# Side-chain substitutions in an antibody against ATP synthase subunit F

The target is subunit F of an archaeal A1A0-type ATP synthase.

Target sequence: MRIIAIGSRVFVTSFQLAGVKGVKVESSAEALAEINKMGDTSDVGLVLLSDDIGKEIRTQLTTLRAKRPIPLIFELPSPGSKKEKVDYRALLKQILGV

Starting antibody Fv, with VH and VL each numbered sequentially: VH: QVQLQESGPGLVKPSETLSLTCTVSGFPISSYEWHWVRQAPGKGLEWLGVIYKSGSPKYNTPFTSRLTISVDTSKNQFSLKLSSVTAADTAVYYCARVAKLSFDHWGQGTLVTVSS VL: EIVLTQSPDFQSVTPKEKVTITCRASQSVYDFLHWYQQKPDQSPKLLIKHASTLESGIPSRFSGSGSGTDFTLTINSLEAEDAATYYCQQLDGGSVTFGQGTKLEIK

Predicted starting complex, target first:
Amino acid sequence: MRIIAIGSRVFVTSFQLAGVKGVKVESSAEALAEINKMGDTSDVGLVLLSDDIGKEIRTQLTTLRAKRPIPLIFELPSPGSKKEKVDYRALLKQILGV
Amino acid sequence: QVQLQESGPGLVKPSETLSLTCTVSGFPISSYEWHWVRQAPGKGLEWLGVIYKSGSPKYNTPFTSRLTISVDTSKNQFSLKLSSVTAADTAVYYCARVAKLSFDHWGQGTLVTVSS
Amino acid sequence: EIVLTQSPDFQSVTPKEKVTITCRASQSVYDFLHWYQQKPDQSPKLLIKHASTLESGIPSRFSGSGSGTDFTLTINSLEAEDAATYYCQQLDGGSVTFGQGTKLEIK
Repeated sequence: MRIIAIGSRVFVTSFQLAGVKGVKVESSAEALAEINKMGDTSDVGLVLLSDDIGKEIRTQLTTLRAKRPIPLIFELPSPGSKKEKVDYRALLKQILGV
Repeated sequence: QVQLQESGPGLVKPSETLSLTCTVSGFPISSYEWHWVRQAPGKGLEWLGVIYKSGSPKYNTPFTSRLTISVDTSKNQFSLKLSSVTAADTAVYYCARVAKLSFDHWGQGTLVTVSS
Repeated sequence: EIVLTQSPDFQSVTPKEKVTITCRASQSVYDFLHWYQQKPDQSPKLLIKHASTLESGIPSRFSGSGSGTDFTLTINSLEAEDAATYYCQQLDGGSVTFGQGTKLEIK
């Protein structure tokens, strides 16, 4: 099972050092199209999604989660959404239980 | 409340460039993605393109060689330039906002006539 | 590109009757289909988002249903003010398409 980060260039680049593949998107519609490609036969087990994107497609994500247990979709704070720098490595460790 | 207003010349000569501006009030333009849609007289809606929050554009395929969409965040405006126009480009031009994958706000539209 | 085909193109209808308009997508758009009303000389107005969610301020006589490729807009008791052209719309990967439109007139 692979892990894919979906978001802005800054967001996906933040996961590159941890070896997480990124898909840079310009819009929530692009993000949703990428997630929809990850149907039941995909090898993707976990999607790390920037939350500024997630909020625009909340209804669609809720529908997908109800119909498909995989990939798991975790929404993480977008770059610059908080006063302090987001520690994406620490968040990833929490999600993975390490 | 969000309001959009198209402005620009209503008459453009063939082979010249059609230039329109959409002025946005009620929200910072950088917070959303903004679209141009047109409608020829008696015809349906035709999507032209979008300017994303990043400032990068995307164009509908038939227009990729002629269309430029740009943004001026200091004026809270985004613009359309369509080069080499013909009578087929005569239409009402709308600017519009997408939120949650739908067009929730539209400008009033401006008619642009391409005629000698 | 996803093509949206509406049916019918035109319908002349009597007030108080139920009106049904369909939209068929050339491939699945899930529930990411939206409906707009456009009265003569006016901008389009969002009616229904995400196949079935009524936009704020839209009368309850309007409803939407469907998922995947087949979608329906219903007006349960037509009012004279509902004379307009209706469009379906999808947004896939940042590309937008509209149906060709359905014009409703009042008899």

All structures and binding effects described here are computed predictions, and none has been measured.

## The VL loops and CDR-H3

The first variant carries VL L91R, replacing a CDR-L3 leucine that rests against target A29. It ranks far lower than the starting design, which remains the baseline. The model cannot place this antibody on the target with confidence. A long, charged arginine is probably hard to accommodate against the small, nonpolar side chain of a helical alanine.

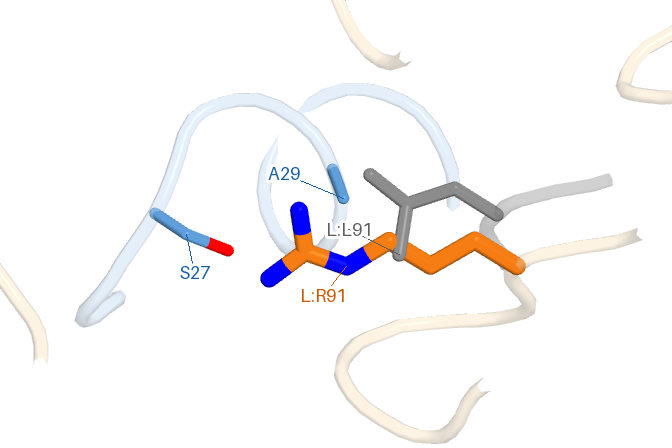
VL L91R near target S27 and A29, with the old side chain in gray, the new one in orange and target residues in blue. Throughout, dashed lines are the polar contacts of just the one model drawn; the text goes by what most predictions agree on, which may be fewer bonds.

Next comes VH L101Q/VL F32D. The CDR-H3 leucine packs against target S28, A29 and I57, and the CDR-L1 phenylalanine against target L32 and Q60. The pair is predicted to bind far worse, and again no reliable binding arrangement emerges. Polar groups may be costly to bury on this partly hydrophobic surface, although the blame cannot be assigned to either substitution alone.

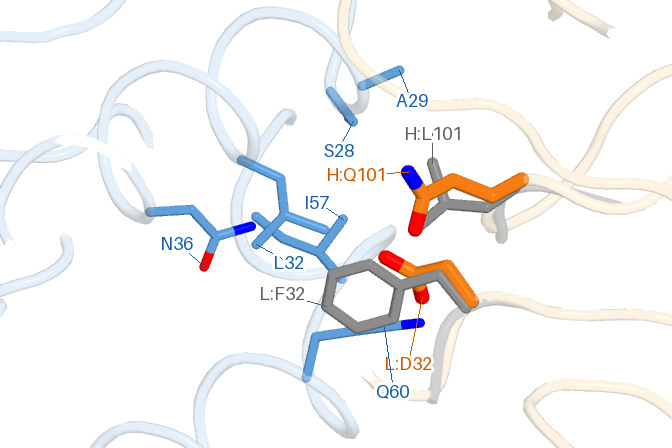
VH L101Q/VL F32D laid onto the baseline pose, with target S28, A29, L32, N36, I57 and Q60.

## Around the target's E26–S27 loop

VH S56H puts a histidine in place of a CDR-H2 serine that only grazes target E26. The variant ranks about the same, so the baseline stands. Histidine makes an equally marginal contact, suggesting that there is room for a ring here but little for it to do.

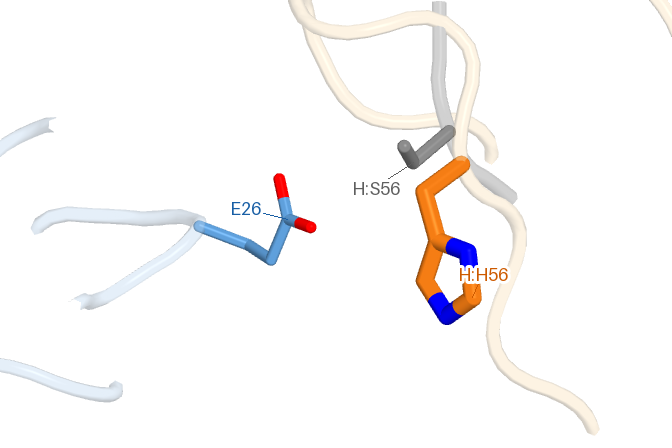
VH S56H beside target E26.

In CDR-H1, VH E33N shortens and neutralizes a glutamate that lightly brushes target S27. By the model, this variant is far less likely to bind, and its position on the target becomes uncertain. The faint original contact does not explain so large an effect.

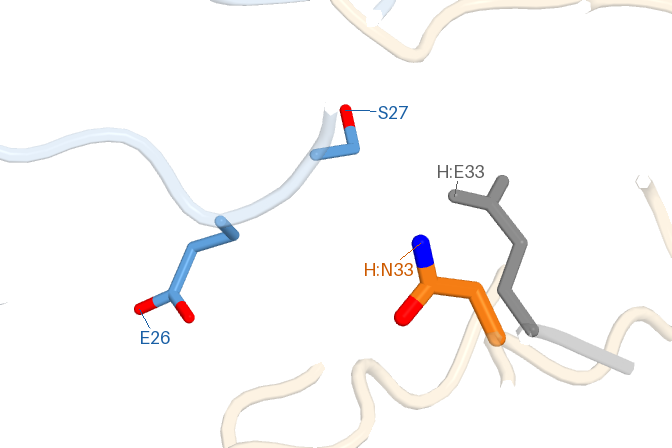
VH E33N with target E26 and S27.

## VL against the target helices

VL G94Q adds a side chain to a CDR-L3 glycine that lies just within reach of target S27, A29 and E30. The variant is superior by the score and becomes the baseline. The glutamine skims only target E30, so direct contacts offer no clear reason. One possibility is that replacing glycine restricts the loop to more suitable conformations.

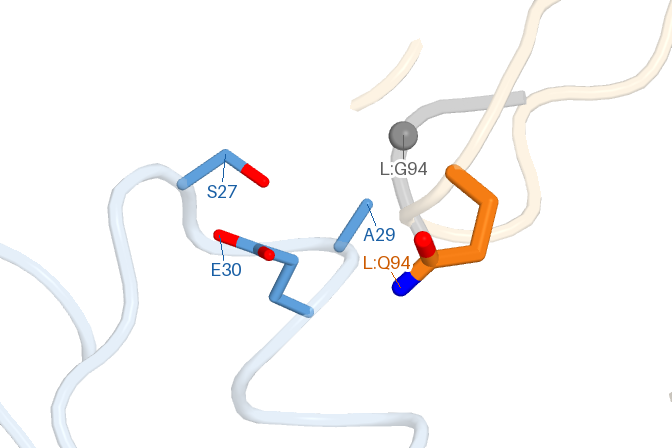
VL G94Q with target S27, A29 and E30.

VL F32L exchanges an aromatic ring, which in this baseline packs against target L32, for a smaller branched side chain. It is predicted to stabilize the complex and is carried forward.

The new leucine lies against target Q60. Elsewhere, VH S56 gains a hydrogen bond to target E26, VH K58 a salt bridge to target E30, and VL Y30 a contact with target L32. In exchange, VH K100 loses its backbone hydrogen bond to target E56, and VH L101 its packing on target S28 and I57. The smaller residue may let the surfaces settle together differently, with the benefit spread across the interface.

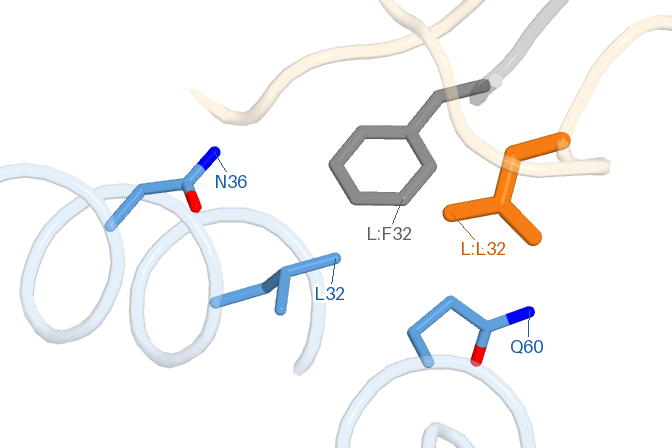
VL F32L with target L32, N36 and Q60.

VL L32A trims the same position further, removing most of the side chain that meets target Q60. Predicted binding is essentially unchanged, and the baseline keeps leucine. Alanine has no persistent target contact, and the pose shifts. The contacts just gained by VH S56, VH K58 and VL Y30 disappear, while VH K100 engages target E56 again and VH L101 returns to target S28. These exchanges may roughly cancel.

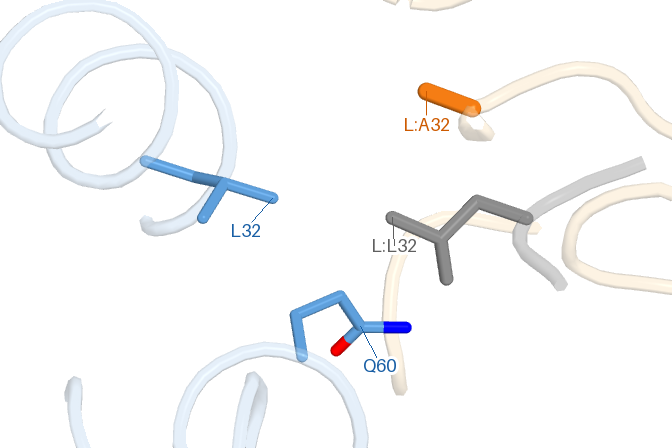
VL L32A with target L32 and Q60.

## CDR-H2 and CDR-L3

VH S56K introduces a positive charge where serine now donates a hydrogen bond to target E26. The variant ranks level with the baseline and is not adopted. Lysine lies against the glutamate without forming a salt bridge, apparently trading one modest interaction for another. Opposite charges placed close together do not necessarily pair.

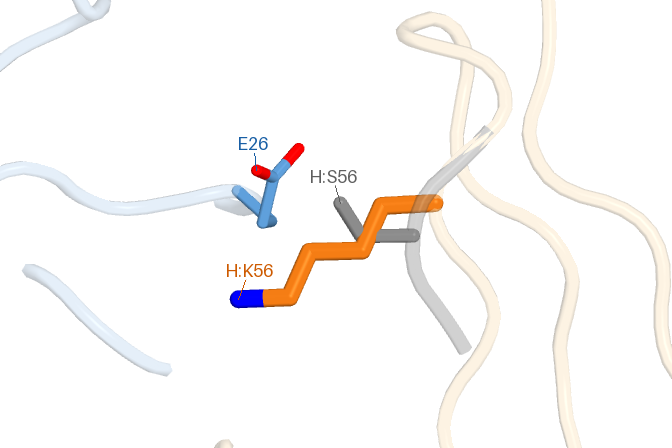
VH S56K beside target E26.

The variant VH S56N/VL L91N replaces that same hydrogen-bonding serine along with the CDR-L3 leucine, which by now only grazes target A29. It is predicted to bind better, and both substitutions enter the baseline.

VH N56 both hydrogen-bonds to target E26 and packs against it, while VL N91 stays at the fringe of target A29. As the pose shifts, VH K100 recovers its backbone hydrogen bond to target E56, and VH L101 its packing on target S28 and I57. The VH K58 salt bridge is lost, as are the VL Y30 contact with target L32 and its hydrogen bond to target N36. Closer engagement of CDR-H2 and CDR-H3 plausibly accounts for the gain, but neither substitution is tested alone.

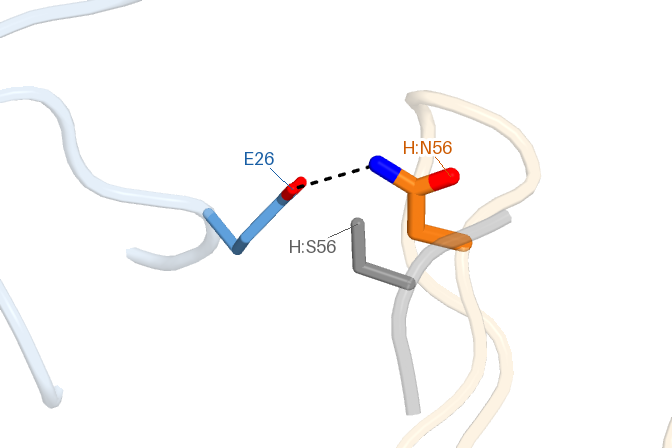
VH S56N beside target E26.

VH S54G/VL G93A removes a serine that hydrogen-bonds to target E26 and enlarges a glycine in light contact with target A29 and E30. This combination ranks lower. VH G54 makes no lasting target contact, whereas VL A93 packs against both helical residues. VH K53 gains a salt bridge to target D52, but VH L101 and VL H50 lose their packing on target Q60. The losses may outweigh the gains, although the two substitutions cannot be judged separately.

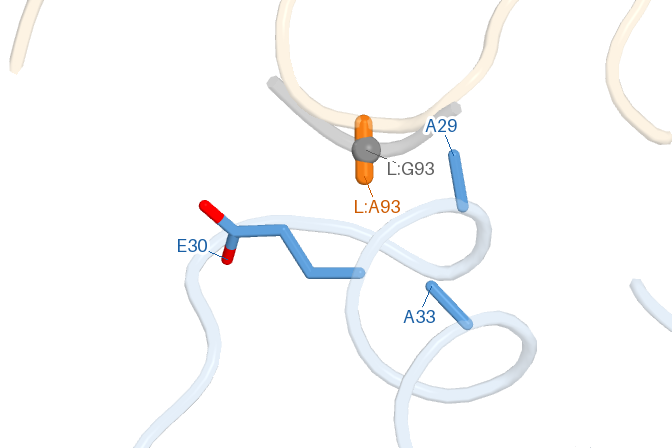
VL G93A with target A29, E30 and A33.

## The VH loops and the target's glutamates

VH Y52G strips away the CDR-H2 ring that lies across target E26 and S27. The substitution is predicted to destabilize the complex. Glycine scarcely reaches target E26, and VL H50 no longer packs against target Q60. VH E33 gains packing on target S27 and a hydrogen bond to the backbone of target S28, and VH K58 pairs with target E30. These additions seemingly cannot replace the ring's broad cover of the target loop.

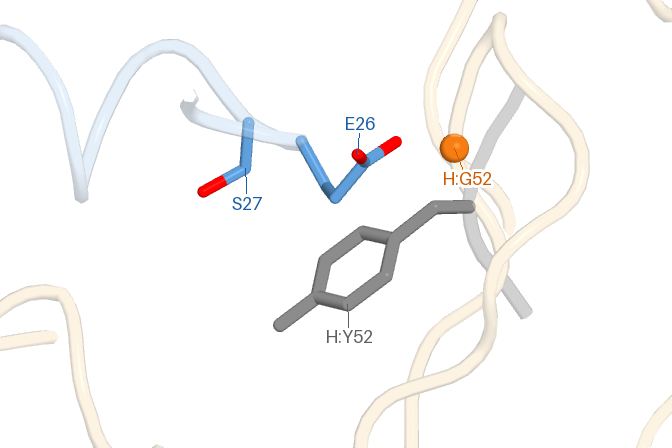
VH Y52G with target E26 and S27.

VH E33Q keeps the length of the glutamate at the edge of target S27 but removes its charge. The variant is far inferior by the score. Glutamine makes the same slight contact, yet packing is lost between VH N56 and target E26, and between target Q60 and both VH L101 and VL H50. Since both amides tried here fare badly, the carboxylate itself probably matters. It may organize the antibody's own loops, though the target contacts do not establish this.

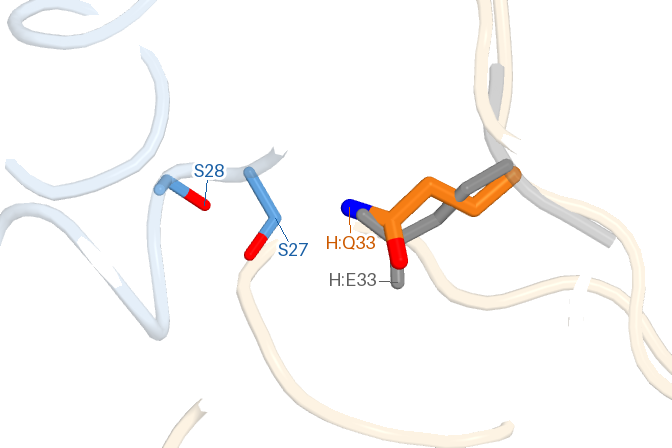
VH E33Q with target S27 and S28.

With VH Y52R, an arginine replaces the ring over target E26 and S27. The model rates this variant as less likely to bind. Arginine packs against target E26 and forms salt bridges with it and with target E30. VH K58 also pairs with target E30, and VH E33 takes up packing on target S27. Exposed salt bridges often yield little once the loss of water and mobility is paid for, so a flat, rigid ring may suit this loop better.

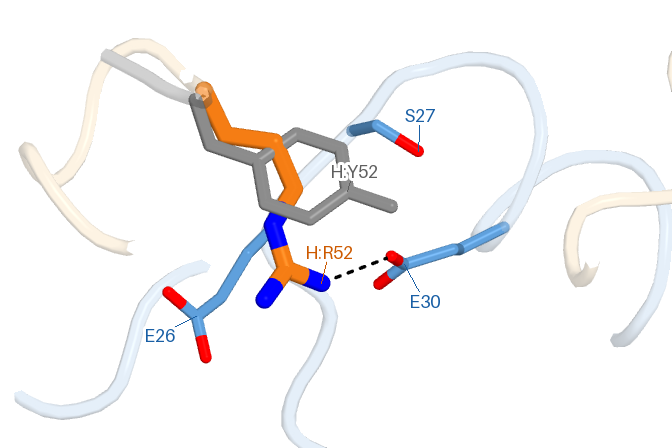
VH Y52R with target E26, S27 and E30.

VH K100N/VL D31Y alters two loops. The CDR-H3 lysine packs against target E56 and makes a backbone hydrogen bond to it, while the CDR-L1 aspartate just brushes target Q60. Predicted binding is far worse. VH N100 retains only a trace of contact with target E56, although VL Y31 hydrogen-bonds to target K67 and VH K53 forms a salt bridge with target E56. Losing the long, positive side chain beside that glutamate is a plausible cause, but the tyrosine could also contribute.

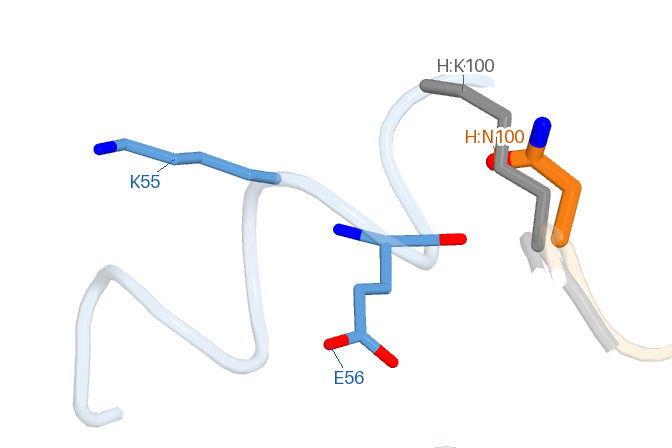
VH K100N with target K55 and E56.

VH N56G removes the amide side chain that packs against and hydrogen-bonds to target E26. The variant ranks far below the baseline. The antibody adopts a different pose, with the glycine faintly touching target T41. Serine, histidine and lysine are all tolerated here in earlier backgrounds, so the likely problem is the absence of any side chain, or the extra freedom glycine gives the loop.

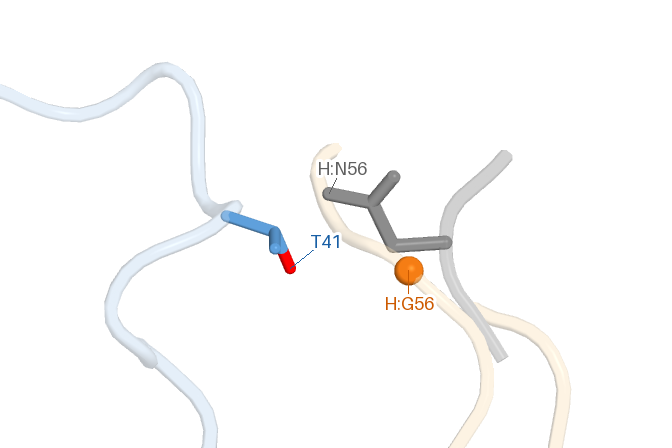
VH N56G with target T41, showing the baseline antibody laid onto the variant's pose.

## Aromatic side chains in CDR-L1 and CDR-H2

VL Y30K/L32F replaces a tyrosine that packs against target N36 and hydrogen-bonds to target D40, together with a leucine that touches target L32 and Q60. The pair is inferior by the score. Lysine keeps the contact with target N36 but makes no bond to D40, despite its opposite charge. Phenylalanine meets only target L32, and VL H50 also loses its packing on target Q60, while VH K53 gains a salt bridge to target D52. The result agrees with the earlier preference for leucine, though the missing tyrosine hydrogen bond may matter too.

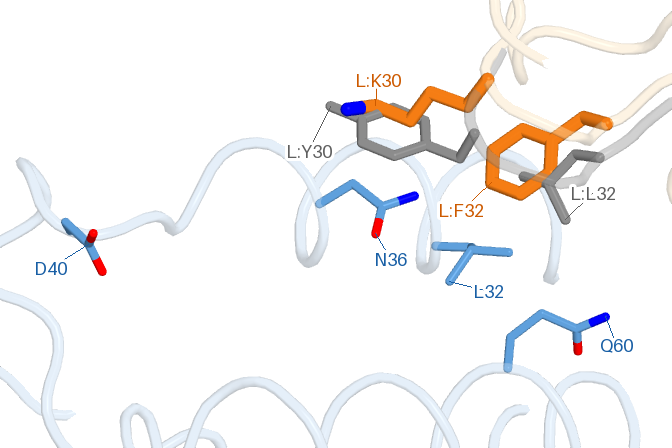
VL Y30K/L32F with target L32, N36, D40 and Q60.

VH Y52F removes only the hydroxyl from the ring that covers target E26 and S27. The variant is predicted to bind about as well as the baseline, which keeps tyrosine. Phenylalanine preserves both contacts, although VL H50 loses its packing on target Q60. Set beside the glycine and arginine variants, this suggests that the aromatic ring matters and its hydroxyl adds little.

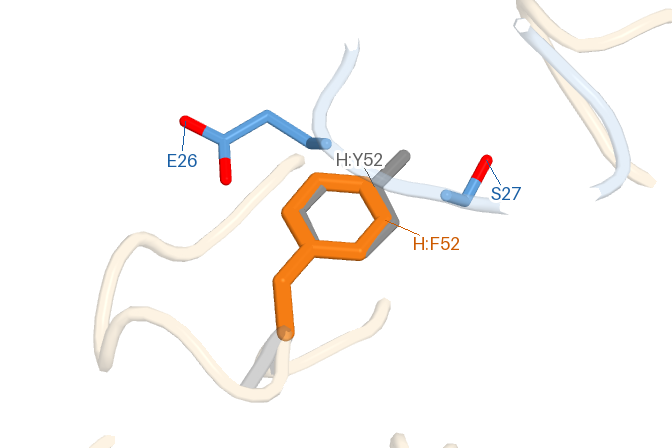
VH Y52F with target E26 and S27.

## The interface as a whole

The best design in the series carries VH S56N and VL F32L/L91N/G94Q. It ranks far higher than the starting design, and its interface is predicted with confidence.

Final sequence: VH: QVQLQESGPGLVKPSETLSLTCTVSGFPISSYEWHWVRQAPGKGLEWLGVIYKSGNPKYNTPFTSRLTISVDTSKNQFSLKLSSVTAADTAVYYCARVAKLSFDHWGQGTLVTVSS VL: EIVLTQSPDFQSVTPKEKVTITCRASQSVYDLLHWYQQKPDQSPKLLIKHASTLESGIPSRFSGSGSGTDFTLTINSLEAEDAATYYCQQNDGQSVTFGQGTKLEIK

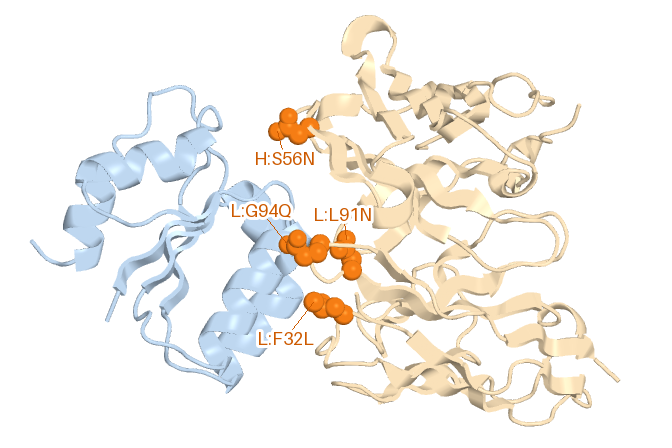
The whole final complex, with the target in pale blue, the antibody in pale orange and side chains that differ from the start as orange spheres.

At the target's E26–S27 loop, the predictions favor an aromatic ring at VH 52, either tyrosine or phenylalanine, supported by small hydrogen-bond donors such as VH S54 and N56. They also strongly favor glutamate at VH 33, despite its slight contact with the target.

Along the helices, the favored design places VH K100 against target E56 and the hydrophobic VH L101 against target S28, A29, I57 and Q60. VL Y30 spans target N36 and D40, and VL H50 hydrogen-bonds to target Q60. Support for these residues comes from modelled contacts and, except for VL H50, from paired substitutions. Single substitutions favor leucine over phenylalanine at VL 32, with alanine comparable to leucine, and glutamine over glycine at VL 94.

The predictions argue against glycine at VH 52 or 56, an amide at VH 33, arginine at VH 52 or VL 91, and making VH 101 and VL 32 polar together. Although the site is rich in acidic residues, no variant that adds a lysine or arginine ranks higher. What the model favors against this target is close packing and well-placed hydrogen bonds, with VH E33 and K100 left in place.